Researcher: A tyrosine lies amid the strands that form much of the site on our target, a bacterial PAS domain-containing protein.

The target sequence is: MRQGPHDELPIDRLFEESSDPVYIIDPPRDRIVEANAAGCRMLEYTREELLATPISDIHPAELPQLQTFFDVALADGANWTIALSCRTKSGKFLPTELALYLLDTGKELYVVGLLRDRSEHRG

The starting minibinder, 92 residues long, is: MRRRRMSKKVRRRAYKILESVRRAGRYEARLFGDDDFEKEFDESVEEALELVEEAVEEYEDGNEDKAERILIRAAIPLIIFLWRASRRPRRR

Predicted structure:
Amino acid sequence: MRQGPHDELPIDRLFEESSDPVYIIDPPRDRIVEANAAGCRMLEYTREELLATPISDIHPAELPQLQTFFDVALADGANWTIALSCRTKSGKFLPTELALYLLDTGKELYVVGLLRDRSEHRG
Amino acid sequence: MRRRRMSKKVRRRAYKILESVRRAGRYEARLFGDDDFEKEFDESVEEALELVEEAVEEYEDGNEDKAERILIRAAIPLIIFLWRASRRPRRR
């Protein structure tokens, strides 16, 4: 028996302990549903804070581009870009590599987001 | 009969999840992969089918939510693998 729309997301050691920032997101509701420790550290939020923060506040880049990025991922099952930046809680802007992957269970639709900080790869 | 119907639903969900992962793999292969990448990833997905069989068994015992959590649990490591493998310098 289910206890809520996202109670069925696996929270395990591999997710939590991965060094890659990983997020489970709900783009139509502009919400982060879950984030691992690396994801919280990268954006400088606690998990509780992230779940209460709209995605659009973290990506203050132009909203039409963000919306289009999500729409393509939802239609195609994945999308990838280096053109979007994140704003951390302290106000730092991070150039990022962002990928979204759709997980369709036939019952619920989850979007897995992965971020990589590009600021250390200056050419 | 009820057990049979629940098993069918879990199998359908398992195939949907694995198809989502395969879509992700095809996307990454188009952008970043080579011939070996796609083959190796498809083999990893096939290995995850053993977890699907475990989930079906749990479902037949009335554990639908547990079965779905096992399936989702199997998918996230595969996605992390995709993310790491597709961006390795040696492969690009």
């Amino acid at each position: 028996m289910r206890q809520g729309p996202h109670d069925e997301l696996p929270i395990d050691r591999l997710f939590e302990e991965s060094s890659d920032p990983v997020y489970i997101i709900d783009p139509p509701r502009d919400r982060i549903v879950e984030a691992n420790a690396a994801g919280c550290r990268m954006l400088e939020y606690t998990r509780e804070e992230l779940l209460a923060t709209p995605i659009s506040d973290i990506h203050p880049a132009e909203l039409p581009q963000l919306q289009t990025f999500f729409d393509v991922a939802l239609a195609d099952g994945a999308n990838w870009t280096i053109a979007l930046s994140c704003r951390t809680k302290s106000g730092k802007f991070l150039p990022t590599e962002l990928a979204l992957y759709l997980l369709d269970t036939g019952k619920e639709l989850y979007v897995v987001g992965l971020l990589r900080d590009r600021s250390e790869h200056r050419g | 009969m009820r057990r049979r119907r629940m098993s069918k639903k879990v199998r359908r969900r398992a195939y949907k999840i694995l198809e989502s992962v395969r879509r992700a793999g095809r996307y990454e292969a188009r952008l970043f992969g080579d011939d070996d990448f796609e083959k190796e990833f498809d083999e990893s997905v096939e290995e995850a089918l053993e977890l699907v069989e475990e989930a079906v068994e749990e479902y037949e015992d009335g554990n639908e939510d547990k079965a779905e959590r096992i399936l989702i649990r199997a998918a996230i490591p595969l996605i992390i693998f995709l993310w790491r493998a597709s961006r390795r310098p040696r492969r690009r």

How do they meet?

Modeller: Binder helices 1 and 3 cover that tyrosine, the target's Tyr101, and its neighbours. Every structure and binding effect here is computed, not measured.

Researcher: The first round gives the binder glutamate in place of Tyr27 and lysine in place of Glu68. Tyr27 rests on target Ala78, Asn79 and Trp80, while Glu68 hydrogen-bonds to target Thr105. Better, worse or the same?

Modeller: Worse, by prediction, and no reliable pose emerges. Losing the ring or putting a positive charge near target Lys107 could each be responsible.

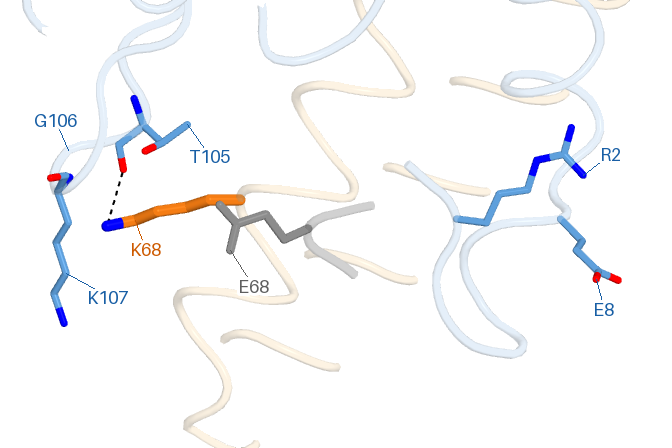
Lysine (orange) in place of Glu68 (gray), with target residues including Thr105 and Lys107 in blue. The close-ups each come from a single predicted structure, whose polar contacts are dashed; only those that persist from model to model count as bonds in the text.

Researcher: Take aspartate in place of Glu64, alanine in place of Glu68 and asparagine in place of Ala75. The originals respectively graze target Lys107, bond to Thr105 and touch Leu103. How does this rank?

Modeller: Below the running best in predicted binding. The pose moves, Asp64 pairs with target Lys107, and Ala68 touches target Thr105 without a hydrogen bond. Polar Asn75 may suit the target's greasy Leu103 poorly, but no mutation is isolated.

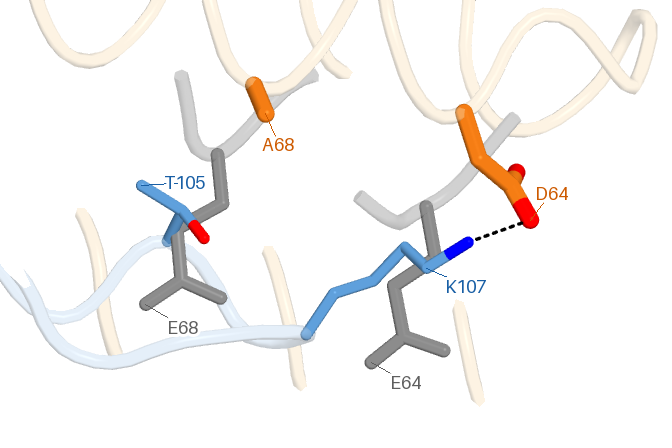
Alanine in place of Glu68 and aspartate in place of Glu64, by target Thr105 and Lys107, with the old binder overlaid on the new pose.

Researcher: Now tyrosine in place of Arg13, phenylalanine in place of Ile79 and aspartate in place of Trp83. Arg13 touches target Thr105 and Lys107; Ile79, target Tyr101, Leu103 and Val112. Trp83 bonds to target Asp20 and covers the patch around Leu114. The consequence?

Modeller: Improvement, as predicted binding goes, so all three carry forward. Tyr13 meets target Lys107 without charge repulsion, Phe79 offers the same hydrophobic partners more surface, and Asp83 salt-bridges target Arg116. Any of these might help.

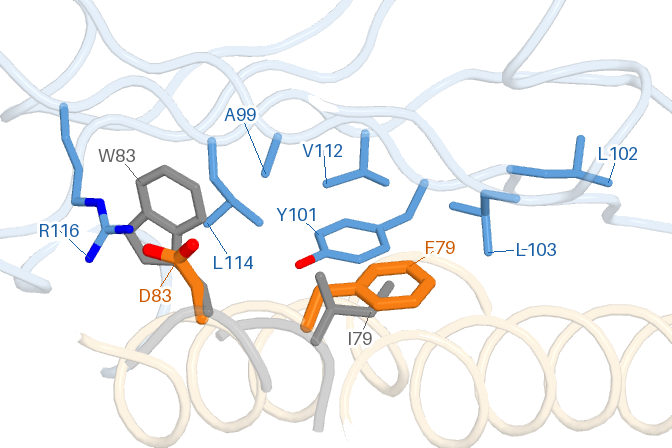
Aspartate in place of Trp83 and phenylalanine in place of Ile79, with target Tyr101, Leu103, Val112, Leu114 and Arg116.

Researcher: Consider glutamine in place of Glu28, which hydrogen-bonds to target Tyr101. Gain, loss or neutral?

Modeller: A predicted loss. Gln28 holds no lasting contact, and the binder shifts. A charged carboxylate probably accepts the tyrosine's hydrogen bond better than an amide does.

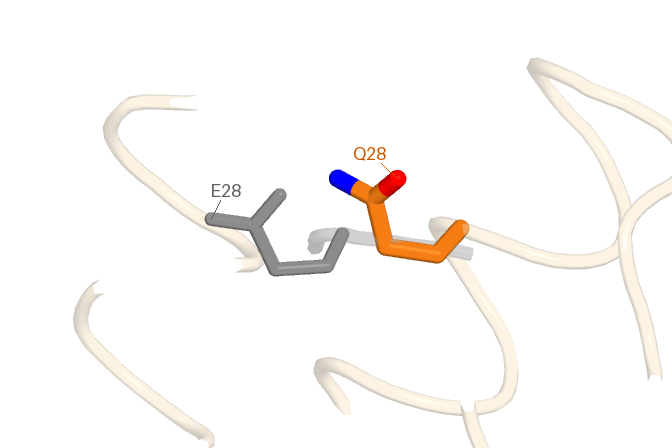
Glutamine in place of Glu28, with the old binder overlaid on the new pose.

Researcher: Next, leucine in place of Phe37, glutamine in place of Lys66 and tyrosine in place of Arg73. Only Arg73 has steady partners, salt-bridging target Asp12 and Glu34 and touching Phe15. Better, worse or unchanged?

Modeller: Predicted binding is worse. Leu37 stays off the interface, Gln66 brushes the target's N-terminal stretch, and Tyr73 lies against target Ile11, Asp12, Phe15 and Ile24. Giving up the arginine's polar interactions is one possible cause.

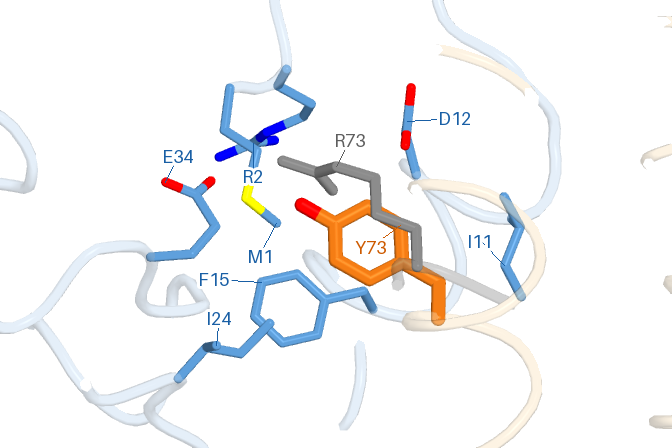
Tyrosine in place of Arg73, with target Ile11, Asp12, Phe15, Ile24 and Glu34.

Researcher: Where would you rank tyrosine in place of Glu64 with glutamate in place of Arg87? The originals only skim target Lys107 and Arg116, respectively.

Modeller: Below the running best, as modelled. Neither newcomer engages the target, and binder Asp65 loses its salt bridge to target Lys107. Weaker attraction around that lysine may contribute.

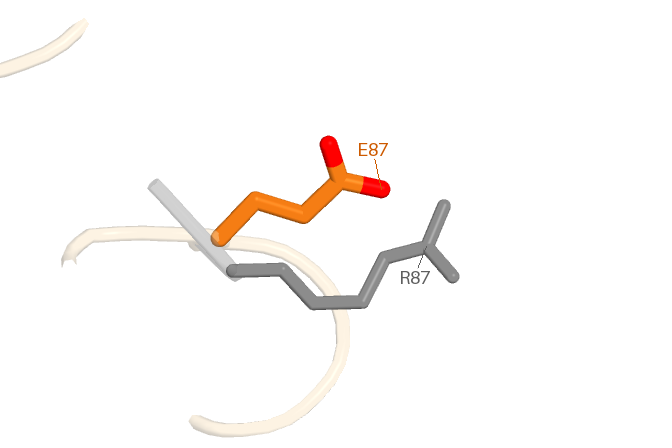
Glutamate in place of Arg87, with the old binder superposed on the new pose.

Researcher: Give me a verdict on glutamate in place of Arg23, which touches target Gly77 and hydrogen-bonds to the backbone of Asp76.

Modeller: Decline, predicted to be large. Glu23 finds no steady partner, and binder Ile17 loses its backbone bond to target Asp104. The target's Asp76 and nearby carbonyl oxygens likely repel the negative charge.

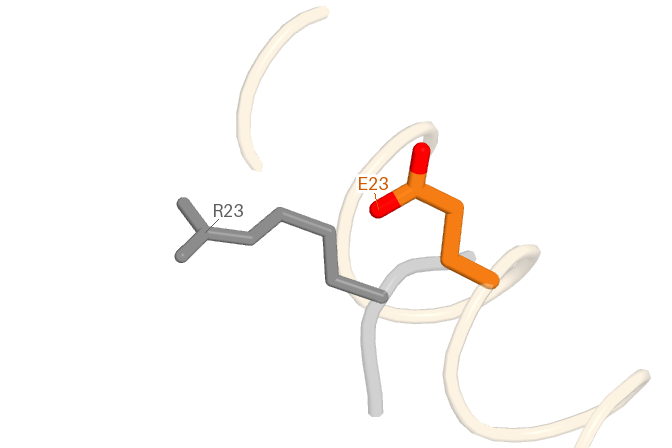
Glutamate in place of Arg23, with the old binder overlaid on the new pose.

Researcher: This round has glutamine in place of Ile17, phenylalanine in place of Arg88 and tyrosine in place of Arg90. Ile17 touches target Leu103 and Thr105 besides that backbone bond, Arg88 has no regular partner, and Arg90 pairs with target Glu97. Gain, loss or neutral?

Modeller: A large computed loss. The pose changes, and none of the replacements keeps hold of the target. Polar glutamine may fit poorly against target Leu103, though the missing salt bridge could also matter.

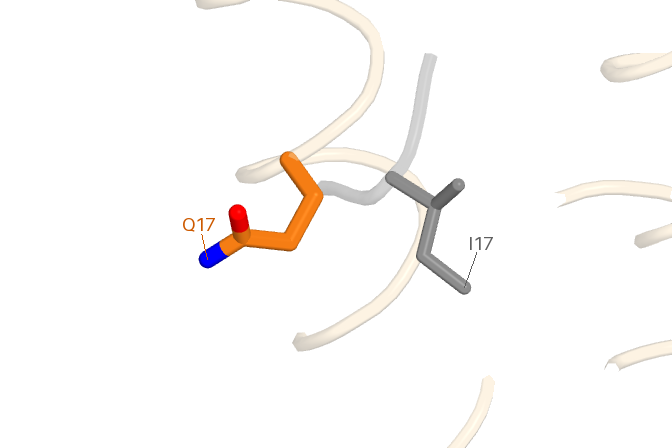
Glutamine in place of Ile17, with the old binder superposed on the new pose.

Researcher: What about leucine in place of Glu68, which bonds to target Thr105 and salt-bridges Lys107? Better, worse or the same?

Modeller: Better in the predictions, making it the running best. Leu68 rests against target Lys107, and binder Arg69 gains a salt bridge to target Asp12. Nonpolar contact with the lysine's hydrocarbon stem may outweigh polar bonds that compete with water.

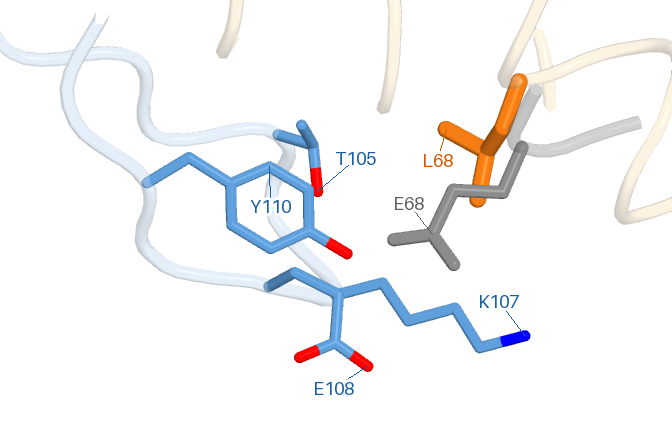
Leucine in place of Glu68, with target Thr105, Lys107, Glu108 and Tyr110.

Researcher: How does alanine in place of Ile17 rank? That isoleucine still sits on target Leu103 and Thr105.

Modeller: Far below the running best in predicted binding, with no dependable pose. Alanine retains the backbone groups, which suggests the larger hydrophobic side chain is what seats this helix.

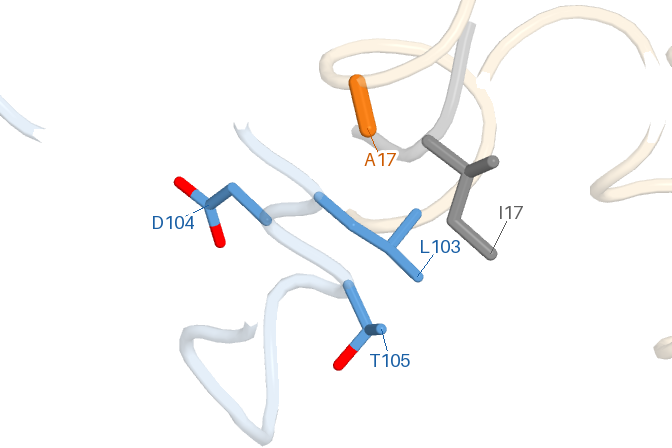
Alanine in place of Ile17, overlaid on the earlier pose beside target Leu103, Asp104 and Thr105.

Researcher: Try glutamate in place of Asp36, which is off the interface, and asparagine in place of Asp83, which touches target Leu114 and pairs with Arg116. The effect?

Modeller: None to speak of, by prediction, so neither is kept. Glu36 stays uninvolved, while Asn83 touches target Tyr101 and Leu114. The salt bridge seems dispensable.

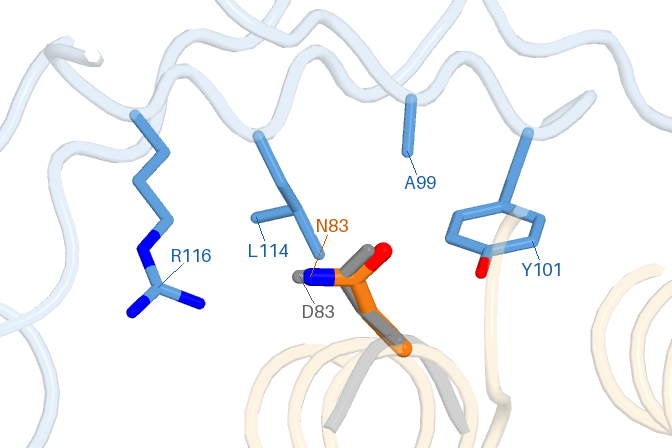
Asparagine in place of Asp83, with target Ala99, Tyr101, Leu114 and Arg116.

Researcher: How would you label glutamine in place of Lys66, alone? The lysine now pairs with target Asp7 and touches Leu9.

Modeller: About neutral for modelled binding, and Lys66 stays. Gln66 lets both contacts go, so they probably contribute little.

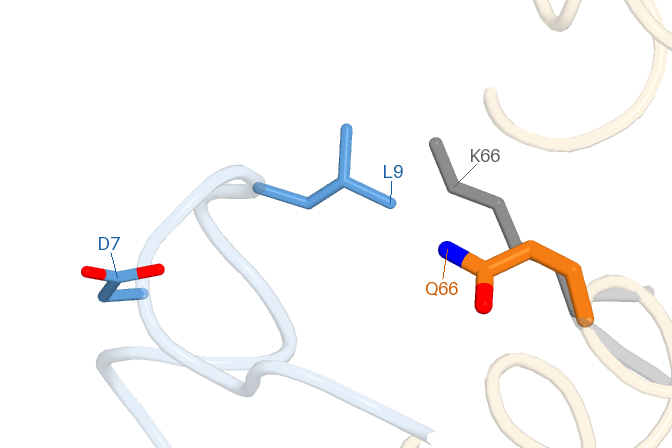
Glutamine in place of Lys66, with target Asp7 and Leu9.

Researcher: Now isoleucine in place of Arg23 and glutamate in place of Arg87. Arg23 currently touches target Gly77 and bonds to Ala75's backbone; Arg87 pairs with target Glu97 beside Arg116. Better, worse or the same?

Modeller: Predicted to be about the same, so the running best stands. Ile23 still touches target Gly77, and Glu87 disengages. The earlier trouble at binder position 23 thus looks more like unwelcome charge than a missing hydrogen bond.

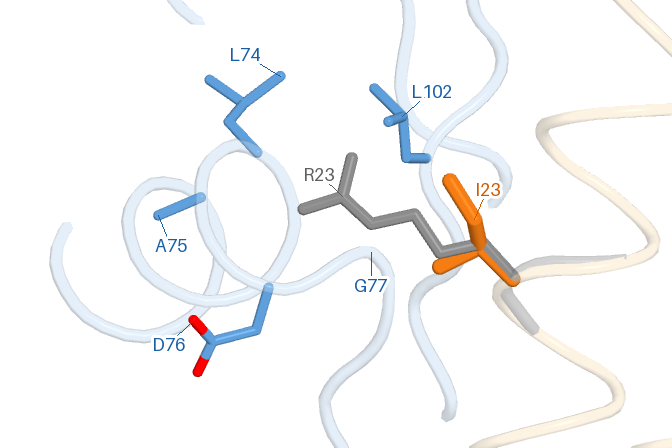
Isoleucine in place of Arg23, with target Ala75, Asp76 and Gly77.

Researcher: Rank histidine in place of Ser20 with glutamate in place of Leu82. Ser20 touches target Leu103 and bonds to Asp104's backbone, while Leu82 grazes target Tyr101.

Modeller: Far below the running best, as computed, and the pose is uncertain. Histidine may crowd a tight spot, or glutamate may bring charge into nonpolar surroundings.

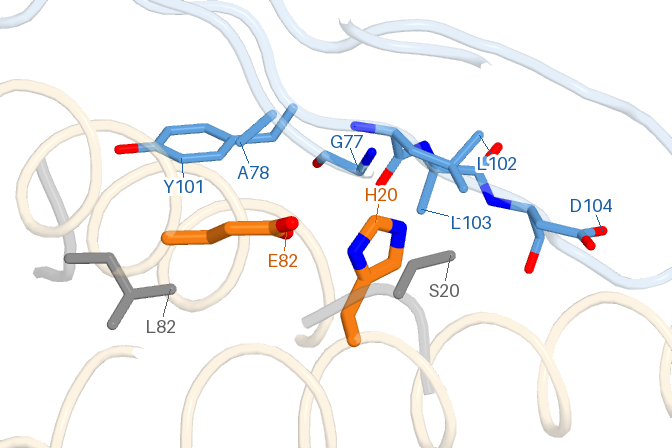
Histidine in place of Ser20 and glutamate in place of Leu82, overlaid on the earlier pose near target Tyr101, Leu103 and Asp104.

Researcher: And a verdict on phenylalanine in place of Leu82, at that same glancing contact?

Modeller: Decline, and a steep one in the predictions. Phe82 also just brushes target Tyr101, so the contacts don't explain it.

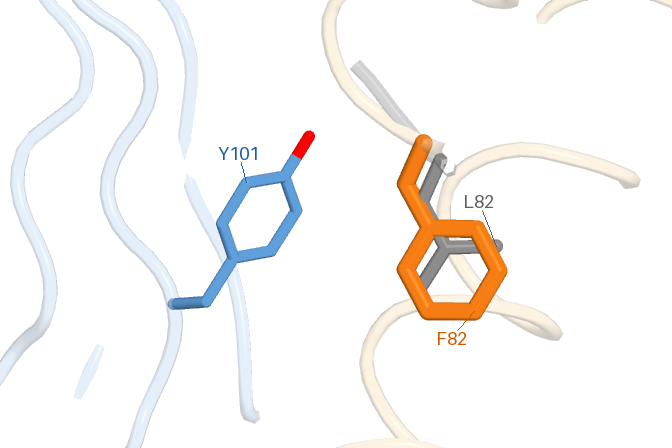
Phenylalanine in place of Leu82, beside target Tyr101.

Researcher: Consider histidine in place of Arg73, which salt-bridges target Asp12 and Glu34, touches Ile11 and Phe15, and lies near Arg47. Gain, loss or neutral?

Modeller: Roughly neutral for predicted binding, and Arg73 stays. His73 keeps the hydrophobic contacts and hydrogen-bonds to both acids, apparently an adequate substitute.

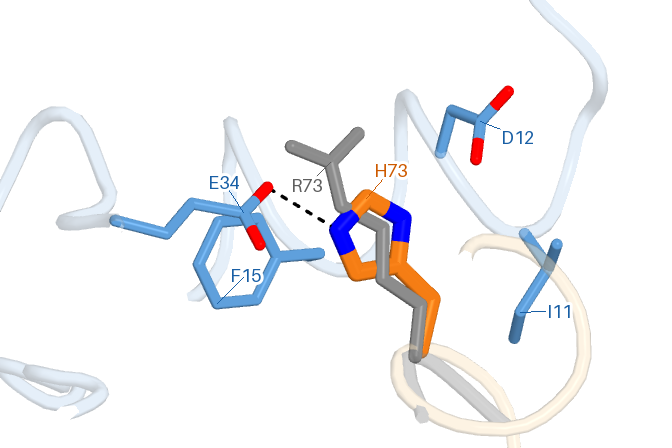
Histidine in place of Arg73, with target Ile11, Asp12, Phe15 and Glu34.

Researcher: Take tyrosine in place of Arg12, which has no steady partner, and leucine in place of Pro77, which just reaches target Leu14. Better, worse or the same?

Modeller: Better, by prediction, and both are kept. Tyr12 lies on target Gly106, and Leu77 on target Ile11 and Leu14. Added packing could help, as could removing proline from a helix, but neither mutation can take sole credit.

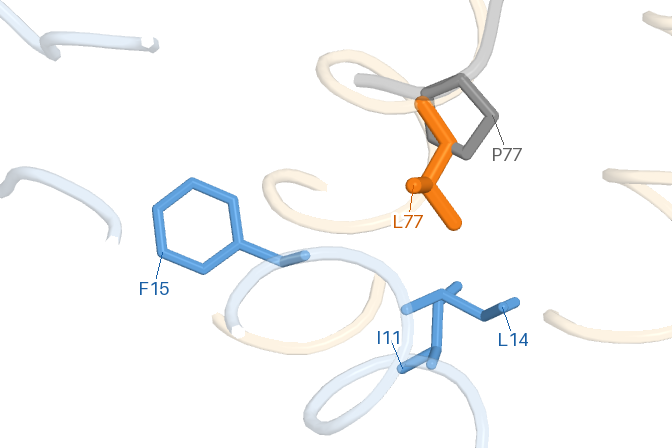
Leucine in place of Pro77, with target Ile11, Leu14 and Phe15.

Researcher: Which design is best overall?

Modeller: The one carrying Tyr12, Tyr13, Leu68, Leu77, Phe79 and Asp83. It is predicted to bind far better than the start, with a confidently modelled interface.

Its sequence is: MRRRRMSKKVRYYAYKILESVRRAGRYEARLFGDDDFEKEFDESVEEALELVEEAVEEYEDGNEDKALRILIRAAILLFIFLDRASRRPRRR

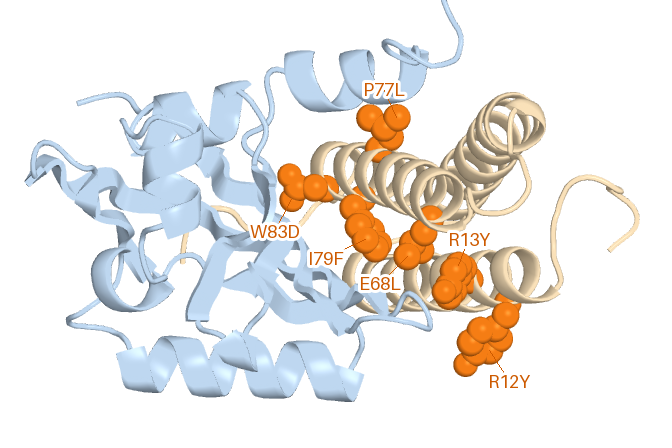
The final complex, with the target pale blue, the binder pale orange and the changed side chains as orange spheres.

Researcher: What does this target want from a binder?

Modeller: The predictions favor hydrophobic cover over target Tyr101, Leu103 and Val112, with isoleucine at binder position 17 and possibly phenylalanine at 79. They favor glutamate at 28 to bond with target Tyr101, and leucine at 68 against target Lys107. Support for tyrosines at binder positions 12 and 13, leucine at 77 and a small serine at 20 comes only from combined mutations.

There is latitude elsewhere in the binder: arginine or histidine at 73 serves the target's Asp12 and Glu34, and aspartate or asparagine suits 83. The predictions argue against negative charge at 23, shrinking 17, an amide at 28, and phenylalanine in place of Leu82.